# Minibinder substitutions against S-adenosylhomocysteine hydrolase

The target is bacterial S-adenosylhomocysteine hydrolase.

Target sequence: MNIKKHYNTAFRAELINKINCIKSRVFSRDDLTKDHSNREQLRLNRALRTFIDEGIIIKIAHGLFAKAEPMTIPGRDTQPVLTEPFEAVATEALDKLGIKWELGSAIRDYNAGKTTQVPAVFSVRLKSRFRGSIHAEGRKLIFEGGINAR

Starting binder: MNIYDEGKEVGLWAYQNAPKFSIPEQERHIEGMERAAANPRVSDTARKQLELLIRALKKHVAWEKKIKGQDQ

Structure prediction before any mutation:
């Protein structure tokens, strides 16, 4: 057995178990360790990068991740797929960042029966300031009402 | 792609387009994917991927019900 390979496998398994035990859709580095030493943070960074490359997590925003699984369709590249729909993950990311929000007006109008057309795009209206982005699966959470909200 | 894997491709489409559908439409897509996953001609790999998509869409429907009208 390669000693380096065995060591990485044990640490990897520990982290995967920890991630699987997280009940929320979105997690941060602080959810995985409280050890702020440079050595531990470097190990964690390398493992998270590996998990992203393997498609078992997706980095959805600065400092935030979500669980994923790689999906392969014949004739297409393998792609990571969130274990929950993007919209649920993305709005939970806003909650974790402390950003107040509501469903976009088109969705609210459709849900209230004021329109008969299903909205083509899921969007939210921000009710507090946010200048970052939330993205996964080639999609970005759309903010109603402004370029500056992105 | 063989005919037994077509259910997975349709399921991926339904999952990716979920925000365009009403809750009853999403529930009908879930039922369709469950029928595809129950088909004995579907490969084990395709079945497991369908099960992923089913779980994810069910969680989205539960979340949408909570946001839209959990007071119903």
């Amino acid at each position: 057995m390669n000693i380096k390979k065995h060591y990485n496998t044990a640490f990897r398994a520990e982290l995967i178990n920890k991630i699987n035990c997280i009940k929320s859709r979105v997690f941060s580095r602080d959810d995985l360790t409280k050890d702020h030493s440079n050595r531990e943070q470097l190990r964690l960074n390398r493992a998270l990068r590996t998990f992203i490359d393997e498609g078992i997590i997706i980095k959805i925003a600065h400092g935030l991740f979500a669980k994923a699984e790689p999906m392969t369709i014949p004739g297409r590249d393998t792609q990571p797929v969130l274990t929950e729909p993007f919209e649920a993950v993305a709005t939970e990311a806003l909650d974790k960042l402390g950003i107040k929000w509501e469903l976009g007006s088109a969705i609210r109008d459709y849900n209230a029966g004021k329109t008969t057309q299903v909205p083509a795009v899921f969007s939210v209206r921000l009710k507090s300031r946010f200048r970052g982005s939330i993205h996964a699966e080639g999609r970005k959470l759309i903010f109603e009402g402004g370029i500056n909200a992105r | 792609m063989n005919i037994y894997d077509e259910g997975k491709e349709v399921g991926l489409w339904a999952y990716q387009n979920a925000p365009k559908f009403s809750i009853p439409e999403q529930e009908r897509h879930i039922e369709g994917m469950e029928r595809a996953a129950a088909n004995p001609r579907v490969s084990d790999t395709a079945r497991k991927q369908l099960e992923l998509l089913i779980r994810a869409l069910k969680k989205h429907v539960a979340w949408e019900k909570k946001i839209k009208g959990q007071d119903q």

All structures and outcomes here are computed predictions, and none has been confirmed by experiment.

## Leu12 to Thr and Lys59 to His

The first mutant changes binder Leu12 (helix 1) to Thr and Lys59 (helix 3) to His. The starting design, our template, has no reliable pose, so their contacts are unknown. Predicted binding is weaker, and the pose stays uncertain.

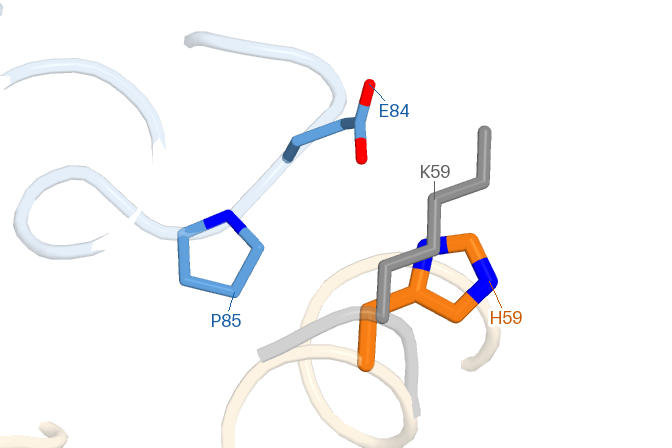
Lys59 to His, with the old side chain gray, the new one orange, and target Glu84 and Pro85 blue. The close-ups each come from a single predicted structure, whose polar contacts are dashed; the text goes by what most predictions agree on, which may be fewer bonds.

## Lys20 to Met

Lys20 in helix 1, also without assignable contacts, becomes Met. The mutant scores below the template, with no dependable structure to explain why.

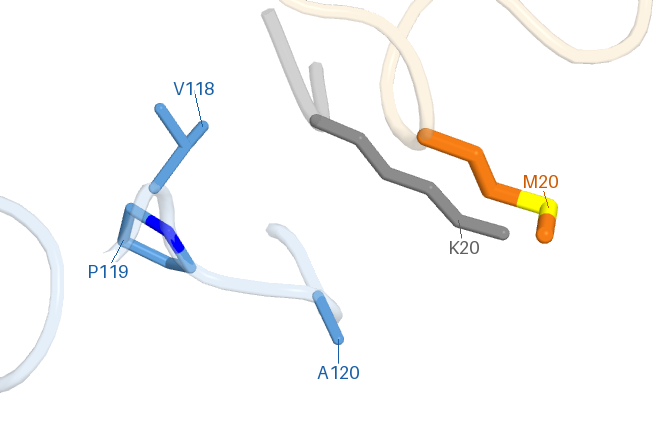
Lys20 to Met, with target Val118, Pro119 and Ala120.

## Leu12 to Thr

Leu12 now becomes Thr alone. Computed binding goes down, so this substitution is unfavorable even without His59. The binder's placement remains unresolved.

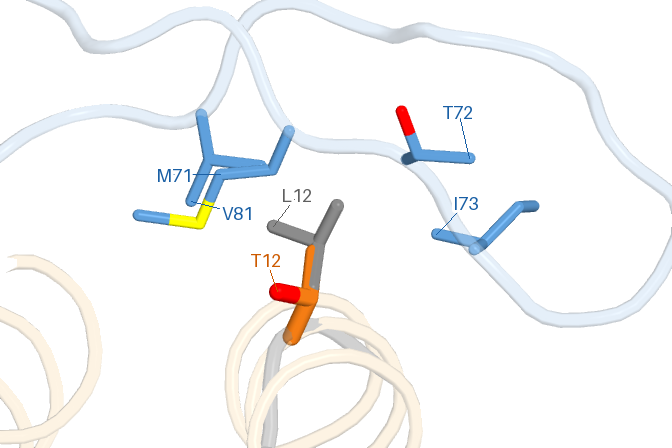
Leu12 to Thr, the old binder overlaid on the new pose, with target Met71, Thr72, Ile73 and Val81.

## Ala56 to Ser

Ala56 in helix 3, its partners unknown, gains a hydroxyl as Ser. Predicted binding is essentially unchanged, the pose is still unsettled, and the template stays.

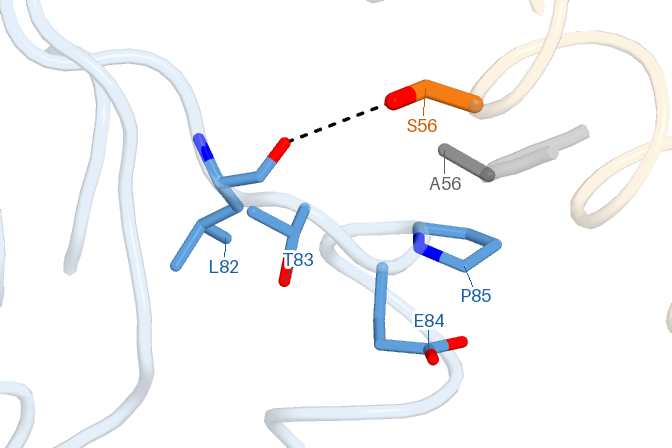
Ala56 to Ser, with target Leu82 through Pro85.

## Gln49 to Trp

Bulky Trp replaces Gln49 in helix 3, whose contacts are likewise undefined. The modelled interaction gets weaker. Neither pose is reliable enough to suggest a cause.

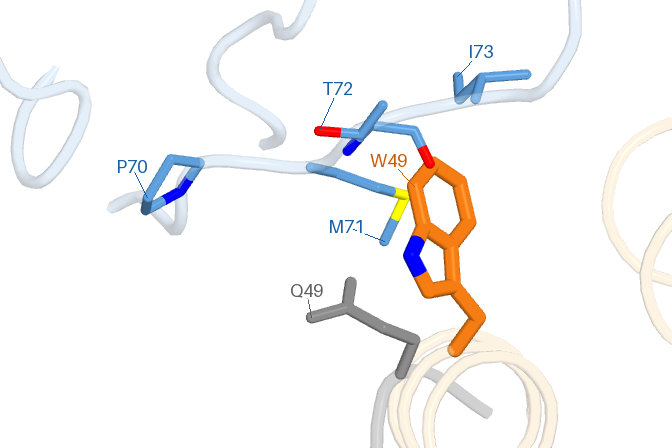
Gln49 to Trp, with target Pro70 through Ile73.

## Lys8 to Ala

Lys8, in helix 1 of the still unplaced binder, becomes Ala. Predicted binding is much stronger, and this mutant becomes the template. A well-defined pose appears, with Ala8 against target Ile73. A methyl group probably suits that hydrophobic neighbor better than a long, charged side chain does.

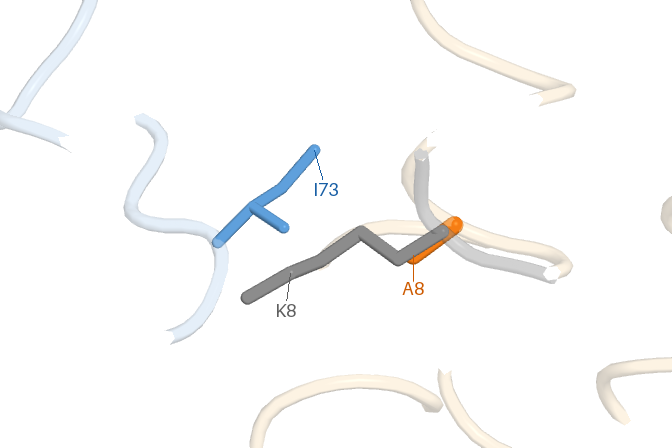
Lys8 to Ala, the old binder overlaid on the new pose, with target Ile73.

## Lys68 to Thr

Lys68, late in helix 3, touches target Tyr110 and Val118 and hydrogen bonds to the backbone of target Pro119. With Thr there, computed binding goes up, and the substitution joins Ala8 in the template. Thr68 keeps only Tyr110, and binder Pro19 leaves target Arg139, so the contacts do not explain the gain.

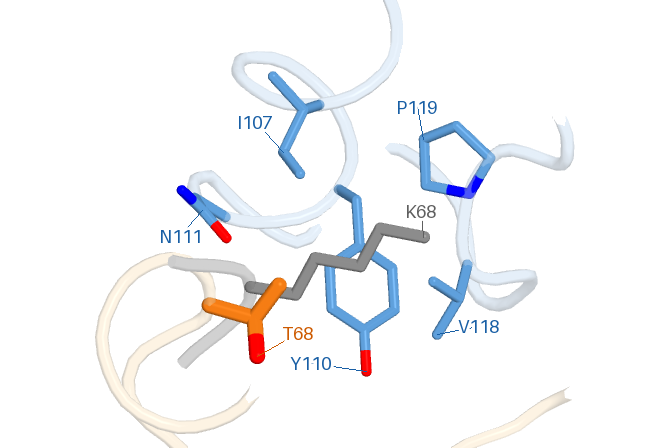
Lys68 to Thr, with target Tyr110, Val118 and Pro119.

## Gln49 to Thr and Trp63 to Lys

Gln49 lies along target Met71, Thr72 and Ile73, hydrogen bonding to the Thr72 backbone, while Trp63 in helix 3 covers target Pro85, Glu87 and Phe122. They become Thr and Lys. The mutant scores far below the template and loses its defined pose. Removing the aromatic cover may be responsible, but Thr49 could also contribute.

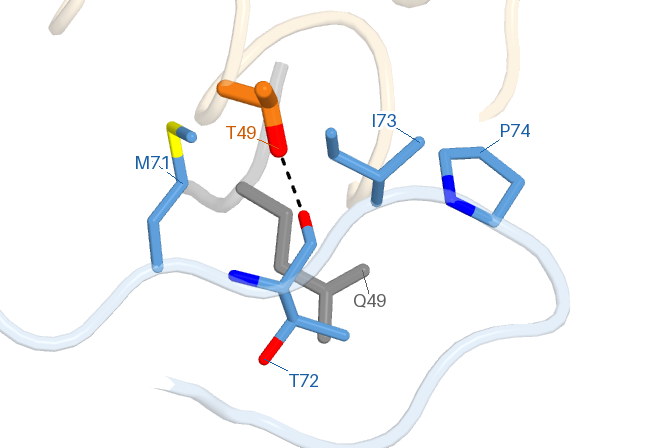
Gln49 to Thr, with target Met71 through Pro74.

## Glu64 to Asp

Glu64 in helix 3, which only grazes target Val118, shortens to Asp. Computed binding holds level, and the template keeps Glu. Asp64 has no consistent partner and binder Met1 loses target Pro74, suggesting that both contacts are peripheral.

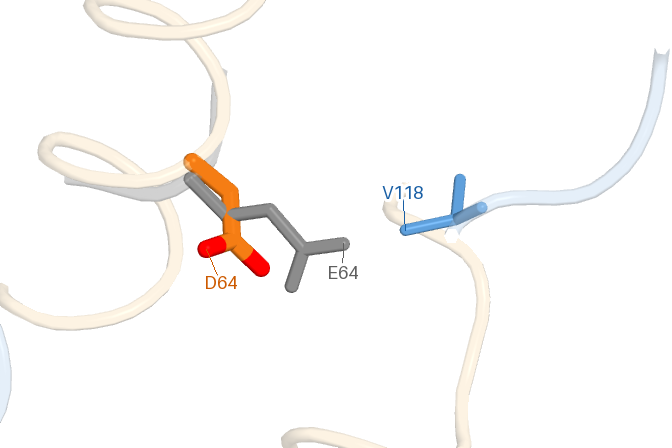
Glu64 to Asp, with target Val118.

## Leu53 to Tyr and Ile67 to Lys

In helix 3, Leu53 rests on target Met71, and Ile67 touches target Leu103 while its backbone hydrogen bonds to target Asn111. With Tyr and Lys in their places, the modelled interaction gets much weaker. No reliable pose remains. Crowding by the ring or a charge in nonpolar surroundings could each be the cause.

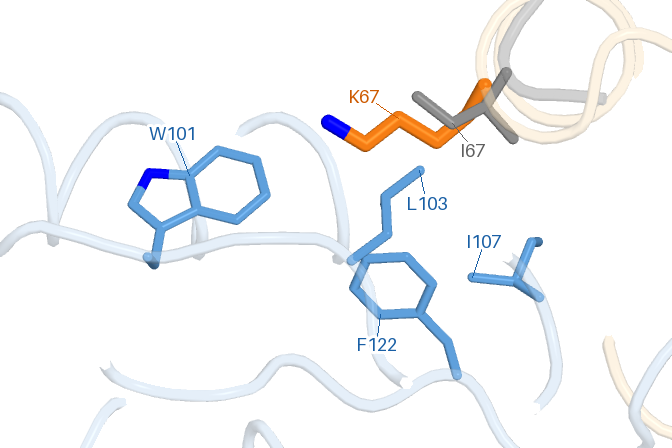
Ile67 to Lys, overlaid on the template's pose, with target Trp101, Leu103, Ile107 and Phe122.

## Leu53 to Glu

Leu53, the partner of target Met71, changes alone to Glu. Computed binding goes down sharply, and the placement becomes uncertain. A carboxylate is costly to strip of water, and methionine probably offers little in return.

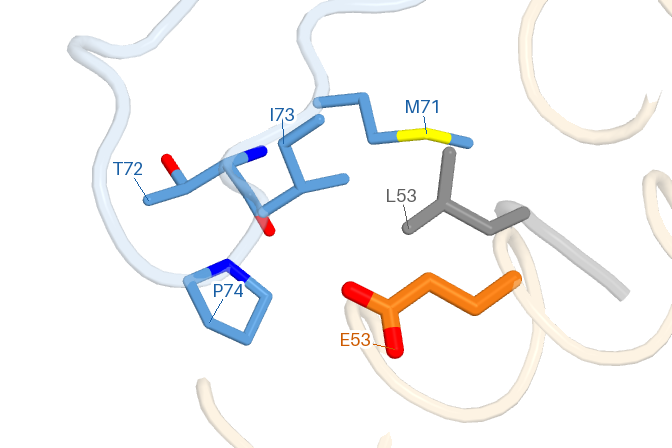
Leu53 to Glu, with target Met71 through Pro74.

## Leu52 to Asp and Trp63 to Ala

Leu52 in helix 3, nestled against target Glu69, Met71 and Val81, becomes Asp, and Trp63, over target Pro85, Glu87 and Phe122, becomes Ala. Predicted binding is far weaker, with no trustworthy pose. Both substitutions remove nonpolar surface, and Asp may repel Glu69, but their effects cannot be separated.

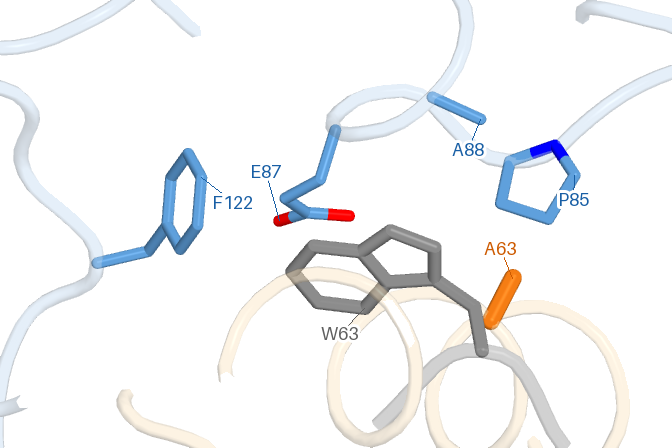
Trp63 to Ala, with target Pro85, Glu87, Ala88 and Phe122.

## Thr68 to Ile

Thr68, which leans on target Tyr110, becomes Ile. The mutant scores about level with the template and is not kept. Ile68 holds the same contact, while binder Pro19 regains target Arg139 and binder Met1 loses target Pro74. The Thr hydroxyl seems dispensable.

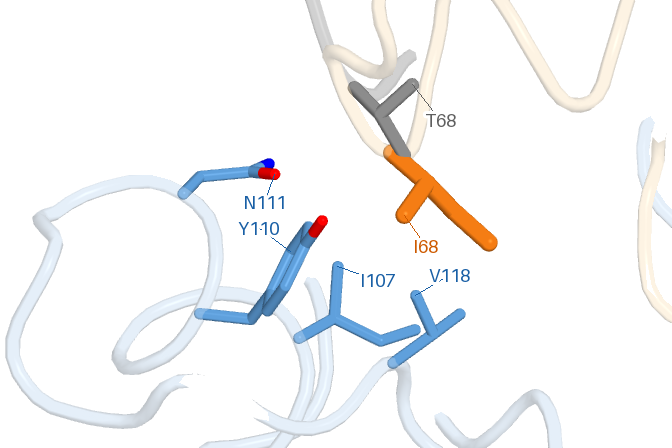
Thr68 to Ile, with target Ile107, Tyr110, Asn111 and Val118.

## Glu9 to Val and Trp63 to Leu

Glu9 in helix 1, brushing target Arg76, becomes Val, and Trp63, on target Pro85, Glu87 and Phe122, becomes Leu. The modelled interaction hardly changes, so the template stands. Val9 reaches target Ile73, Leu63 trades Phe122 for target Ala88, and binder Gln16 hydrogen bonds to target Gln79. A smaller hydrophobic residue may suffice at 63, unless Val9 is offsetting a loss.

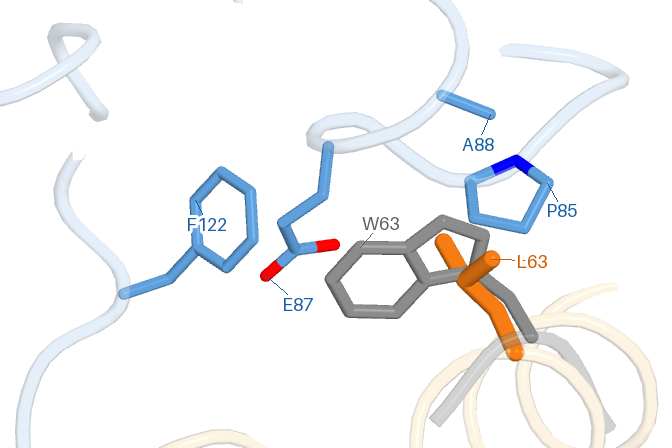
Trp63 to Leu, with target Pro85, Glu87, Ala88 and Phe122.

## Gln16 to Glu

Gln16 in helix 1, in marginal contact with target Gln79, becomes Glu. Predicted binding stays about the same, and Gln is retained. Glu16 is equally marginal, which may be why its charge is tolerated. Binder Met1 and Gln49 lose target Pro74 and Ile73, respectively.

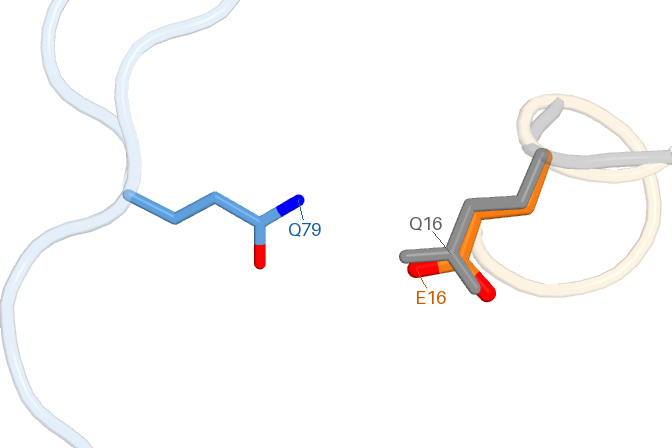
Gln16 to Glu, with target Gln79.

## Lys20 to Met and Leu53 to Val

Lys20, just reaching target Ala120, becomes Met, and Leu53, on target Met71, becomes Val. This mutant scores far below the template and cannot be placed reliably. Val is shorter and less suited to helices, so it may pack poorly on Met71, though Met20 was also unfavorable alone in the starting design.

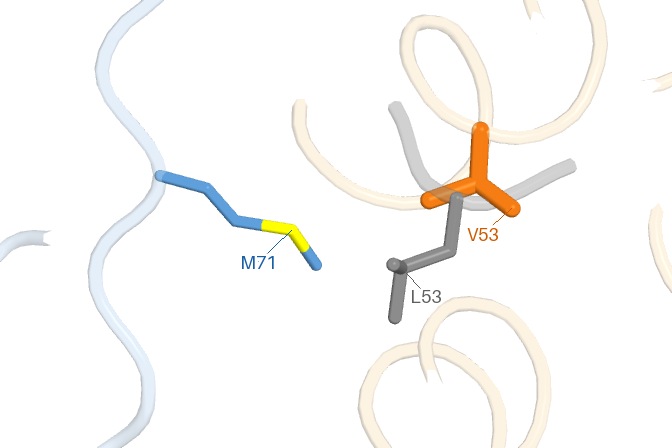
Leu53 to Val, with target Met71.

## Arg55 to Ser

Arg55 in helix 3 forms a salt bridge with target Glu69. When Ser replaces it, computed binding goes down steeply. Ser55 finds no stable partner, and binder Gln49 slips off target Ile73. The missing charge pair is the likeliest cause.

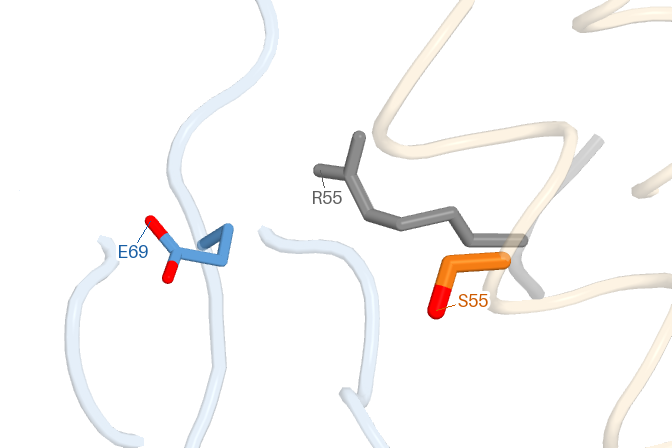
Arg55 to Ser, with target Glu69.

## Gln49 to Ala and Trp63 to Tyr

Gln49, spanning target Met71 to Ile73 and bonded to the Thr72 backbone, becomes Ala, while Trp63, on target Pro85, Glu87 and Phe122, becomes Tyr. The modelled interaction gets much stronger, and both substitutions enter the template.

Ala49 touches only Met71, and Tyr63 sits on target Pro85, Glu87 and Ala88. Binder Thr45 and Ala46 now meet target Thr72 and Pro74, respectively, while binder Met1 leaves Pro74. The small Ala may let helix 3 settle closer to that loop, and Tyr preserves an aromatic face, but neither can be credited alone.

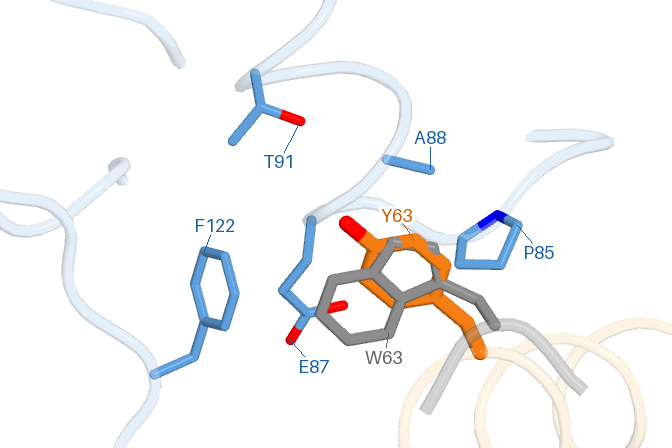
Trp63 to Tyr, with target Pro85, Glu87, Ala88, Thr91 and Phe122.

## Ala46 to Lys and Lys59 to Arg

Ala46 in helix 3, against target Pro74, becomes Lys. Lys59, which pairs with target Glu84, touches target Pro85 and hydrogen bonds to the target Thr83 backbone, becomes Arg. Predicted binding is weaker, so neither is kept. Lys46 still meets Pro74. Arg59 bonds to the backbones of target Leu82 and Thr83 and lies against Thr83 and Pro85, but lacks the salt bridge. That loss may matter, as may the added bulk at 46.

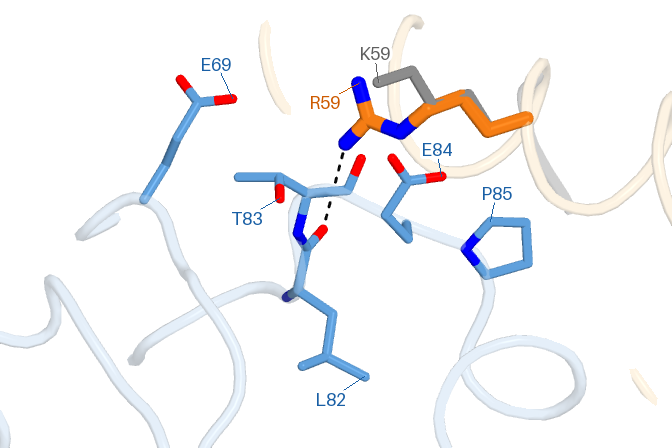
Lys59 to Arg, with target Glu69 and Leu82 through Pro85.

## What the predictions favor

The best design combines Lys8 to Ala, Gln49 to Ala, Trp63 to Tyr and Lys68 to Thr. It scores far above the start and has a confidently predicted interface.

Final binder: MNIYDEGAEVGLWAYQNAPKFSIPEQERHIEGMERAAANPRVSDTARKALELLIRALKKHVAYEKKITGQDQ

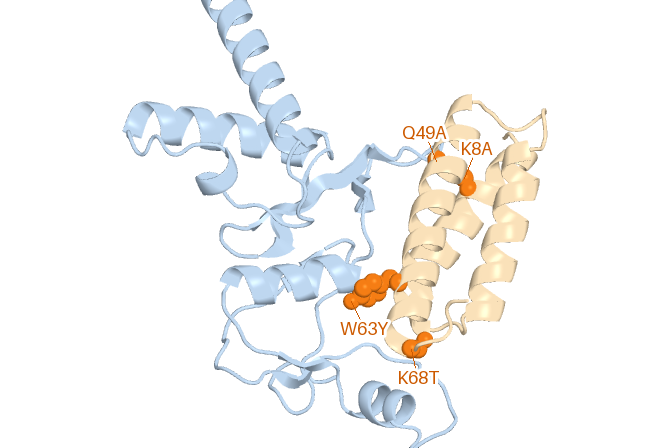
The final complex, with the target pale blue, the binder pale orange and the substituted side chains as orange spheres.

Around target Met71 to Pro74, the predictions favor close, largely nonpolar packing: small residues at binder positions 8 and probably 46 and 49, alongside leucines at 12, 52 and 53. Farther along helix 3, they favor an aromatic or hydrophobic residue at 63 over target Pro85, and a compact Thr or Ile at 68 against target Tyr110. Binder Ile67 adds a contact with target Phe122.

Complementary charges border this packing. Binder Arg55 with target Glu69 is the best supported pair, joined by binder Lys59 with target Glu84 and the apparently replaceable binder Glu9 with target Arg76. Binder Tyr15 and His60 hydrogen bond to target Glu137 and Glu87, respectively, though no mutant tests them.

The predictions disfavor Lys at 8 or 68, Glu at 53 and Ser at 55, and, in the starting design, Thr at 12, Met at 20 and Trp at 49. Asp at 52, Tyr or Val at 53, Lys or Ala at 63 and Lys at 67 also look risky, although that evidence comes only from paired substitutions.